A lysine on a helix of Hypoxic response protein 1, from Myxococcota, marks this binding site, where it meets paired aspartates of a nanobody.

The target sequence: MKRNVGAVCIREVTFGYAKEPILEIAKRMRENHVGAVVLVREDDGERYPVGIVTDRDIVVGAVASAPDELGSLVADDLVIRDLVSVHEDDSIDDALEVMRKYGVRRVPVVGDEGELVGILAVDDLVELFADRLAELAVLFSREQRIEREARP

The starting nanobody: QVQLQESGGGLVQAGGSLRLSCAASGTTIDIYSMGWYRQAPGKEREFVAAIYDDGDTYYADSVKGRFTISRDNAKNTVYLQMNSLKPEDTAVYYCAVFVRQRVGLRAEIYWGQGTQVTVSS

Co-folded model of the target and the binder:
Amino acid sequence: MKRNVGAVCIREVTFGYAKEPILEIAKRMRENHVGAVVLVREDDGERYPVGIVTDRDIVVGAVASAPDELGSLVADDLVIRDLVSVHEDDSIDDALEVMRKYGVRRVPVVGDEGELVGILAVDDLVELFADRLAELAVLFSREQRIEREARP
Amino acid sequence: QVQLQESGGGLVQAGGSLRLSCAASGTTIDIYSMGWYRQAPGKEREFVAAIYDDGDTYYADSVKGRFTISRDNAKNTVYLQMNSLKPEDTAVYYCAVFVRQRVGLRAEIYWGQGTQVTVSS
Repeated sequence: MKRNVGAVCIREVTFGYAKEPILEIAKRMRENHVGAVVLVREDDGERYPVGIVTDRDIVVGAVASAPDELGSLVADDLVIRDLVSVHEDDSIDDALEVMRKYGVRRVPVVGDEGELVGILAVDDLVELFADRLAELAVLFSREQRIEREARP
Repeated sequence: QVQLQESGGGLVQAGGSLRLSCAASGTTIDIYSMGWYRQAPGKEREFVAAIYDDGDTYYADSVKGRFTISRDNAKNTVYLQMNSLKPEDTAVYYCAVFVRQRVGLRAEIYWGQGTQVTVSS
């Protein structure tokens, strides 16, 4: 596979800030139909990822663990691990190895200065590969139809 | 595109009040959230308050009870009433508007240019 992460990642990233209330983050997830929000800091008009919060983090880390504190928890309270990210110039195979190694389904994609460029999700890669397989299946079906039409 | 017009910033003494406003305009706007962020010198941008099209409101703990957010849906305008202002509220305040997109899974966010709020002792 010769395409890099930058060519296949989602460039329109739903993001948030470390000190945003988790209930605001959850509402944003619902409105944008996403299961993860990348936490960023902004510097000179660029966004730099500093964390990621998933719907599972909210359910397990806040709703299940501290239901009475939901109104006061902020996104940063749910970030318990160092951020895992990949570079837009990384190969897809390298990115998959990073995701497998750290057990993450989603990673921020960064550029040369560490700025947020996109997000890569395993689900999107599965869809990409499924689309390619469907294209090949159409090709095989056309070959089979042409072969049948050529036979007496 | 969404265009944002902010107003209402300025210099005020501690304990005073200011009212910020931000009007959003543009072709075919489906705005679901309007709000305010702020950035003080040497600090990262932080959330202040947001109001959704269903009326839900959210506030940073540091401003709860002192700031009130509201919106006028007919004018696509958000207001931030800032009471009992403290010197630590000194910052550039940015209007933020989130727009629904029908075909994407991302929010489209628009920022204002920022308006300076300075609270003197």

All structures here are computed, and every statement about binding rests on a prediction, not a measurement. Numbering runs sequentially along each chain, without an antibody scheme.

That lysine, Lys27, shares a helical face with Glu24, Arg28, Glu31 and Asn32, flanked by target loops carrying Glu12, Phe15 and Tyr17. Each variant mutates the template, the best nanobody so far, and is compared with it.

What does Y32V+Y58G+L105I+R106L do to the starting design? It is predicted to weaken binding greatly. The nanobody's Tyr32 (CDR1) lay against target Glu31 and hydrogen-bonded to Asn32, its Tyr58 (CDR2) covered Leu23 and Glu24, and its Arg106 (CDR3) touched Glu12; Leu105 had no lasting contact. The variant cannot be placed reliably. Shrinking both aromatics may remove too much surface, but no mutation is isolated.

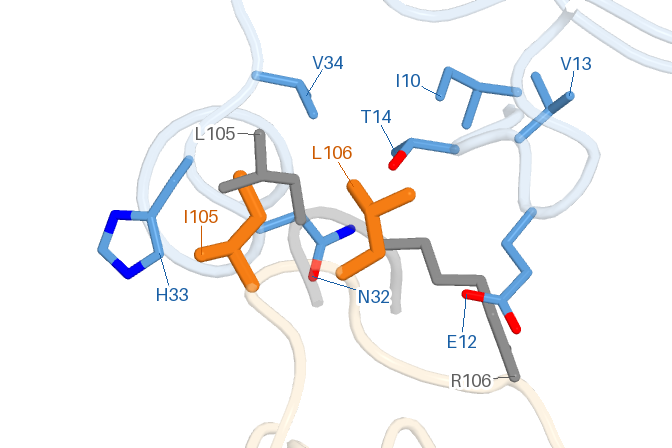
R106L and L105I on the earlier pose, with old side chains gray, new ones orange and target residues, including Glu12 and His33, blue. The close-ups each come from a single predicted structure, whose polar contacts are dashed; the discussion ignores those that don't recur across predictions.

How does Q101R+I109Q, in CDR3, compare? Predicted binding is improved, and this becomes the template. Gln109 keeps the isoleucine's contact with target Phe15 and adds a hydrogen bond to its backbone. Where Gln101 only grazed target Glu12, the longer Arg101 also brushes Thr14 and the stretch from Glu31 to Val34. Nanobody Trp111 gains contact with Phe15 too. Either mutation could be responsible.

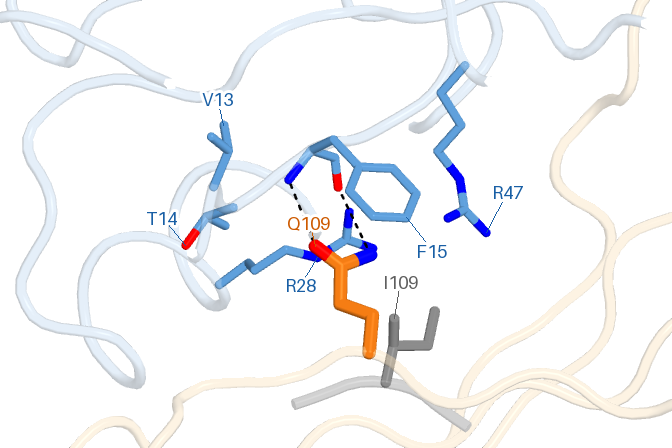
I109Q with target Thr14, Phe15 and Arg28.

What follows from Q109E? The predicted effect is strongly negative. Gln109 was hydrogen-bonded to the backbone of target Phe15, and with glutamate no dependable complex emerges. The shapes are nearly identical, so the likely problem is a charge set against an aromatic ring, in a side chain that cannot donate a hydrogen bond.

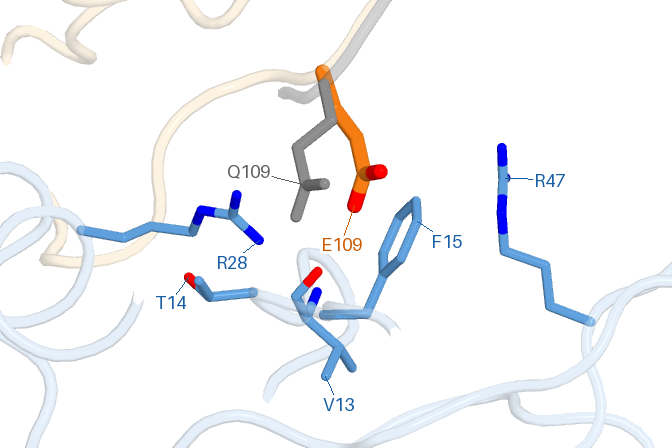
Q109E on the earlier pose, near target Phe15 and Arg28.

Where does Y32I+Y52L+Y59F+Q109N land? It scores far below the template. In CDR2, Tyr52 hydrogen-bonded to target Glu24 and rested on Lys27, while Tyr59 only skimmed Pro21. Leucine lacks Tyr52's hydroxyl, isoleucine cannot repeat Tyr32's bond to target Asn32, and asparagine has less reach toward Phe15 than Gln109. With the placement uncertain, these possible costs cannot be separated.

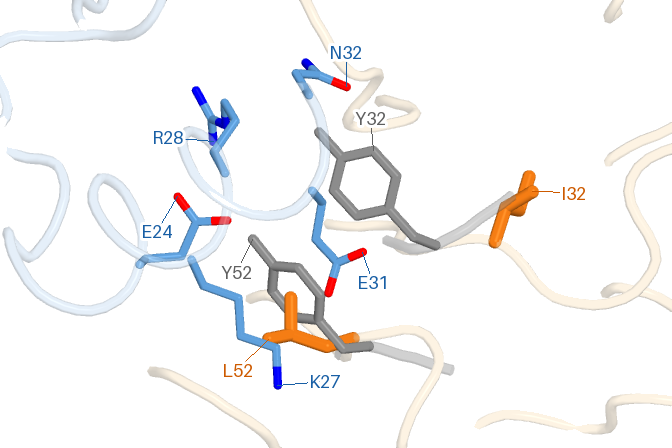
Y52L and Y32I on the earlier pose, with target Glu24, Lys27, Glu31 and Asn32.

And R100A, in CDR3? It is expected to hurt badly. Arg100 formed a salt bridge with target Glu31, which alanine has neither the length nor the charge to make. The model no longer settles on a pose, suggesting that the arginine helps anchor this template.

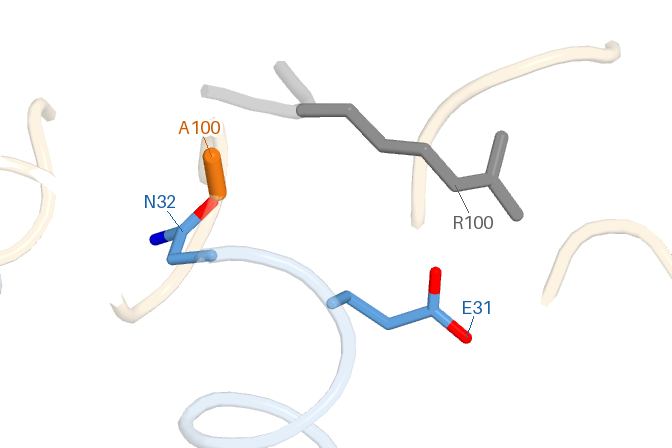
R100A on the earlier pose, beside target Glu31 and Asn32.

What is the effect of F98E+Q109W? Predicted binding is sharply reduced. The nanobody's Phe98 lay against target Arg28, and its Gln109 against Phe15. Glutamate could in principle pair with the arginine, while tryptophan may crowd Phe15, but there is no trustworthy pose in which to check either idea.

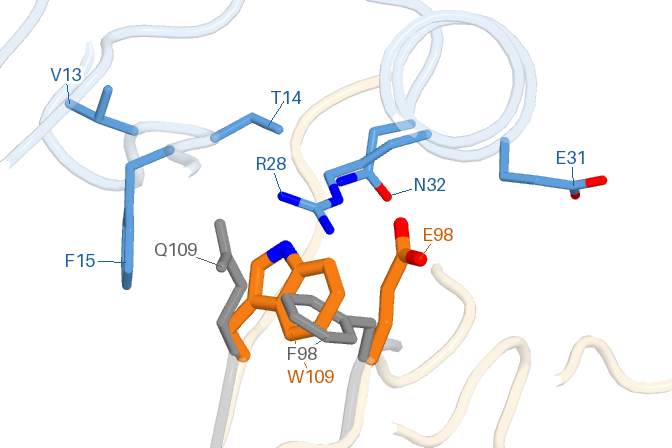
Q109W and F98E on the earlier pose, with target Phe15 and Arg28.

How does D54Q+Y58M+R100K+Q109L fare? It scores well below the template, a large drop. Glutamine gives up the charge that paired nanobody Asp54 with target Lys27, and methionine removes the ring lying on Leu23 and Lys27. Lysine shortens the reach toward Glu31, and leucine cannot hydrogen-bond to Phe15. The complex is too uncertain to show which matters most.

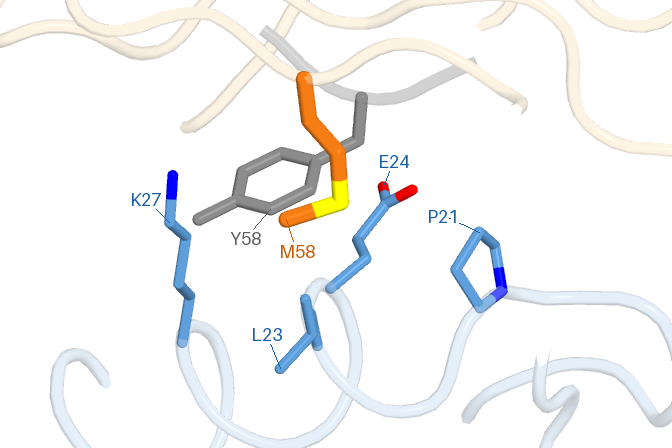
Y58M with target Leu23, Glu24 and Lys27.

What happens with R101S? The mutation is predicted to weaken binding. Serine keeps none of the arginine's light contacts around target Glu12 and Glu31, and framework Arg45 stops resting on target Glu42. A long, positive side chain near acidic residues apparently contributes even without a firm contact.

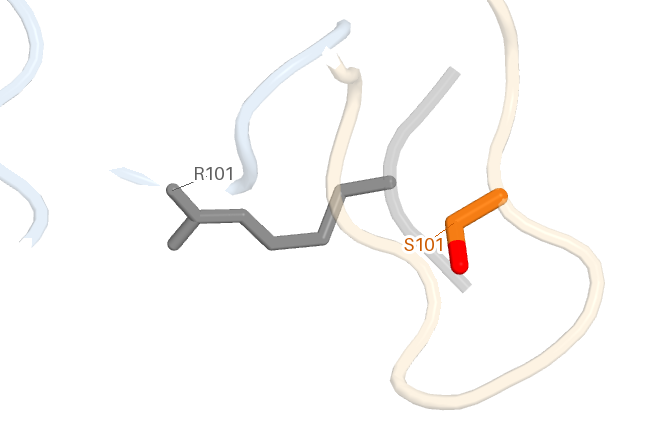
R101S with the old binder laid onto the new pose and no target residue close enough to draw.

What does Y58F bring? The predicted effect is strongly positive, making this the new template. Phe58 keeps the ring's contacts with target Leu23 and Lys27 and adds Glu24. Nanobody Asp56 now also lies against Lys27, although Arg45 loses its salt bridge to target Glu42. Without the hydroxyl, the ring probably sits better on the leucine and the hydrocarbon stems of the charged residues.

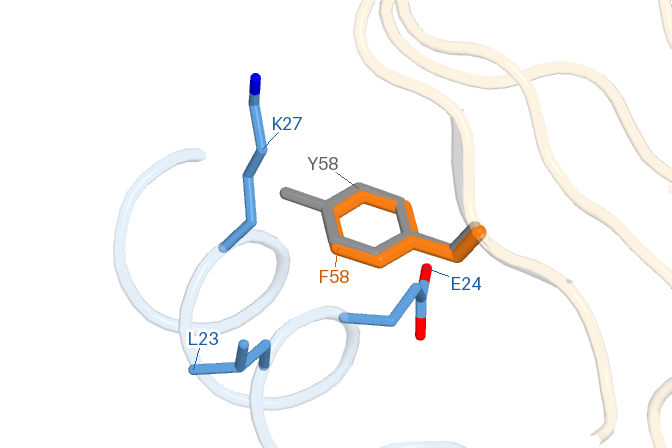
Y58F with target Leu23, Glu24 and Lys27.

How about V99I, in CDR3? It is expected to hurt severely. Val99 made only glancing contact with target Asn32, yet one more carbon leaves the nanobody without a reliable placement. The contacts do not explain this; the loop's own shape may be sensitive here.

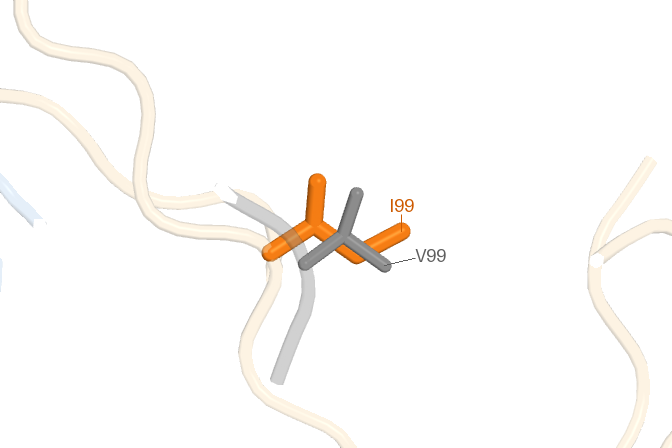
V99I on the earlier pose, with no target residue close enough to draw.

What comes of Y32I+F98E? Predicted binding is essentially unchanged, and the template stays. Ile32 still touches target Glu31 but loses Asn32, and Glu98 merely grazes Arg28, on which the phenylalanine had rested. Gln109 also loses its backbone hydrogen bond. New contacts, from nanobody Leu105 to target His33 and from Arg106 to Val34, may offset these losses.

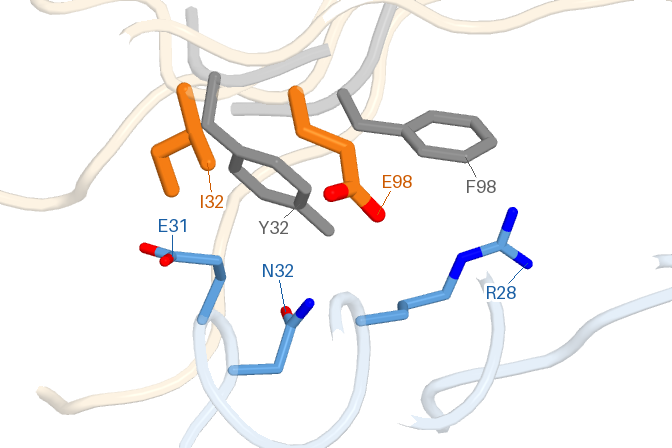
Y32I and F98E with target Arg28, Glu31 and Asn32.

What does Y32L do? Predicted binding is greatly reduced, and no convincing pose remains. Leucine cannot reproduce the tyrosine's hydrogen bond to target Asn32, but neither could the isoleucine just tolerated. That bond alone is therefore an incomplete explanation: side-chain branching, or the accompanying F98E, may make the difference.

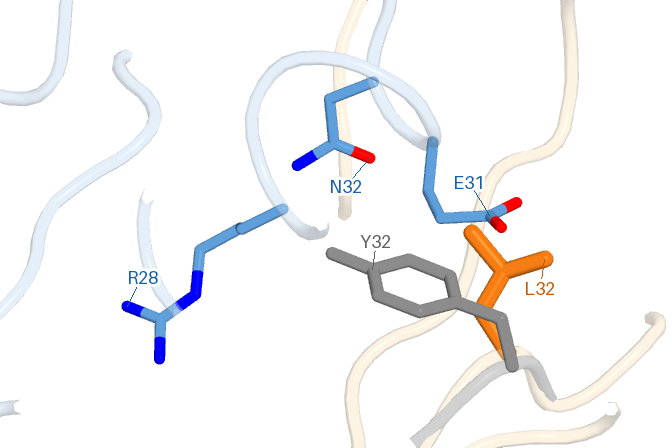
Y32L on the earlier pose, with target Arg28, Glu31 and Asn32.

How does Y32I+F98E+V103D+G104S perform? It is predicted to strengthen binding, and all four mutations are carried forward. Glu98 now forms a salt bridge with target Arg28, while Ile32 again touches only Glu31. The contacts with target His33 and Val34 return, and nanobody Lys64 hydrogen-bonds to the backbone of target Gly71. Since Y32I+F98E was neutral, adding V103D+G104S tips the balance. Yet Asp103, like the valine before it, has no lasting contact, and Ser104 only brushes Glu12, so they may act by shaping CDR3.

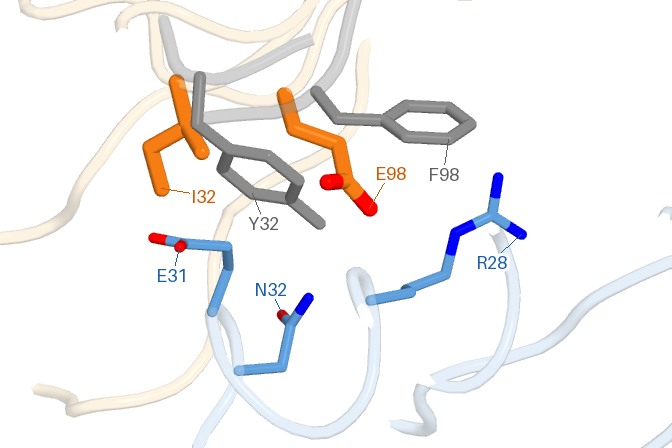
Y32I and F98E in this variant, with target Arg28, Glu31 and Asn32.

What is the result of I29S+L105D+A107G+Q109W? It scores far below the template, with no dependable pose. Nanobody Leu105 rested on target His33, the backbone of Ala107 hydrogen-bonded to Asn32, and Gln109 lay on Phe15; Ile29, in CDR1, had no regular partner. Aspartate removes a hydrophobic contact, glycine may loosen the loop and tryptophan adds bulk, but their effects cannot be told apart.

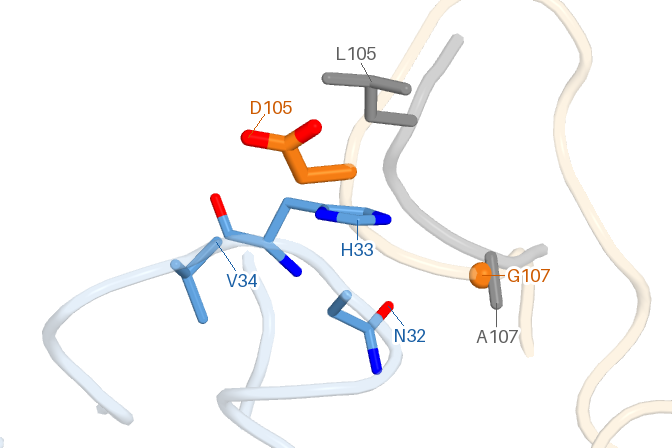
L105D and A107G on the earlier pose, with target Asn32, His33 and Val34.

And A50M+D54P+R101A+L105P? The predicted effect is heavily negative. Met50, in CDR2, presses on target Glu24, which alanine hardly reached. However, Pro54 loses the salt bridge to Lys27, Ala101 loses the one that Arg101 makes with Glu12 in this template, and Pro105 leaves His33. These losses plausibly outweigh the added packing, and the prolines may also distort their loops.

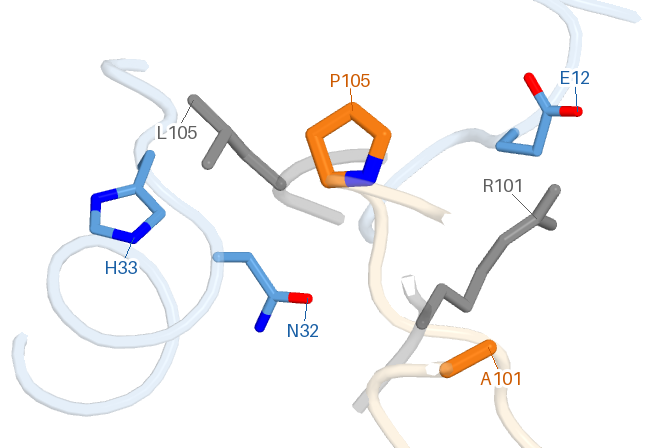
L105P and R101A with target Glu12, Asn32 and His33.

The best design overall carries Y32I+Y58F+F98E+Q101R+V103D+G104S+I109Q. It scores far above the start, and its interface is modelled with confidence.

Its sequence: QVQLQESGGGLVQAGGSLRLSCAASGTTIDIISMGWYRQAPGKEREFVAAIYDDGDTFYADSVKGRFTISRDNAKNTVYLQMNSLKPEDTAVYYCAVEVRRRDSLRAEQYWGQGTQVTVSS

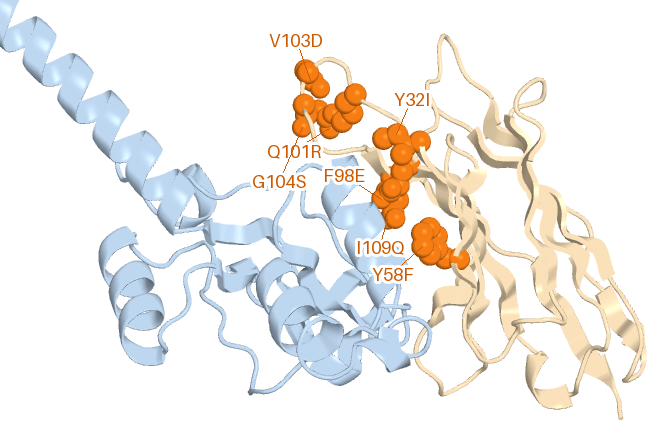
The final complex, with the target pale blue, the binder pale orange and side chains that differ from the start as orange spheres.

The predictions favor a binder that covers the target's helix with aromatic rings and complements its charges. Phenylalanine at nanobody position 58, over target Leu23, Glu24 and Lys27, is the clearest single gain. Beside it, Tyr52 hydrogen-bonds to Glu24, and Asp54 and Asp56 pair with Lys27. Framework Tyr37, Phe47 and Trp111 extend the contact across the target's Phe15, Tyr17, Glu20 and Pro21.

In CDR3, the models favor arginine at 101 for target Glu12, glutamine at 109 against Phe15, and Leu105 and Arg106 over His33 and Val34. Glu98 opposite target Arg28 and Ile32 against Glu31 come out ahead only in the company of Asp103 and Ser104. Arg100 is worth keeping, although its salt bridge is not seen in the final model.

The changes to avoid, each predicted to weaken binding on its own, are glutamate at 109, alanine at 100, serine at 101, isoleucine at 99 and leucine at 32.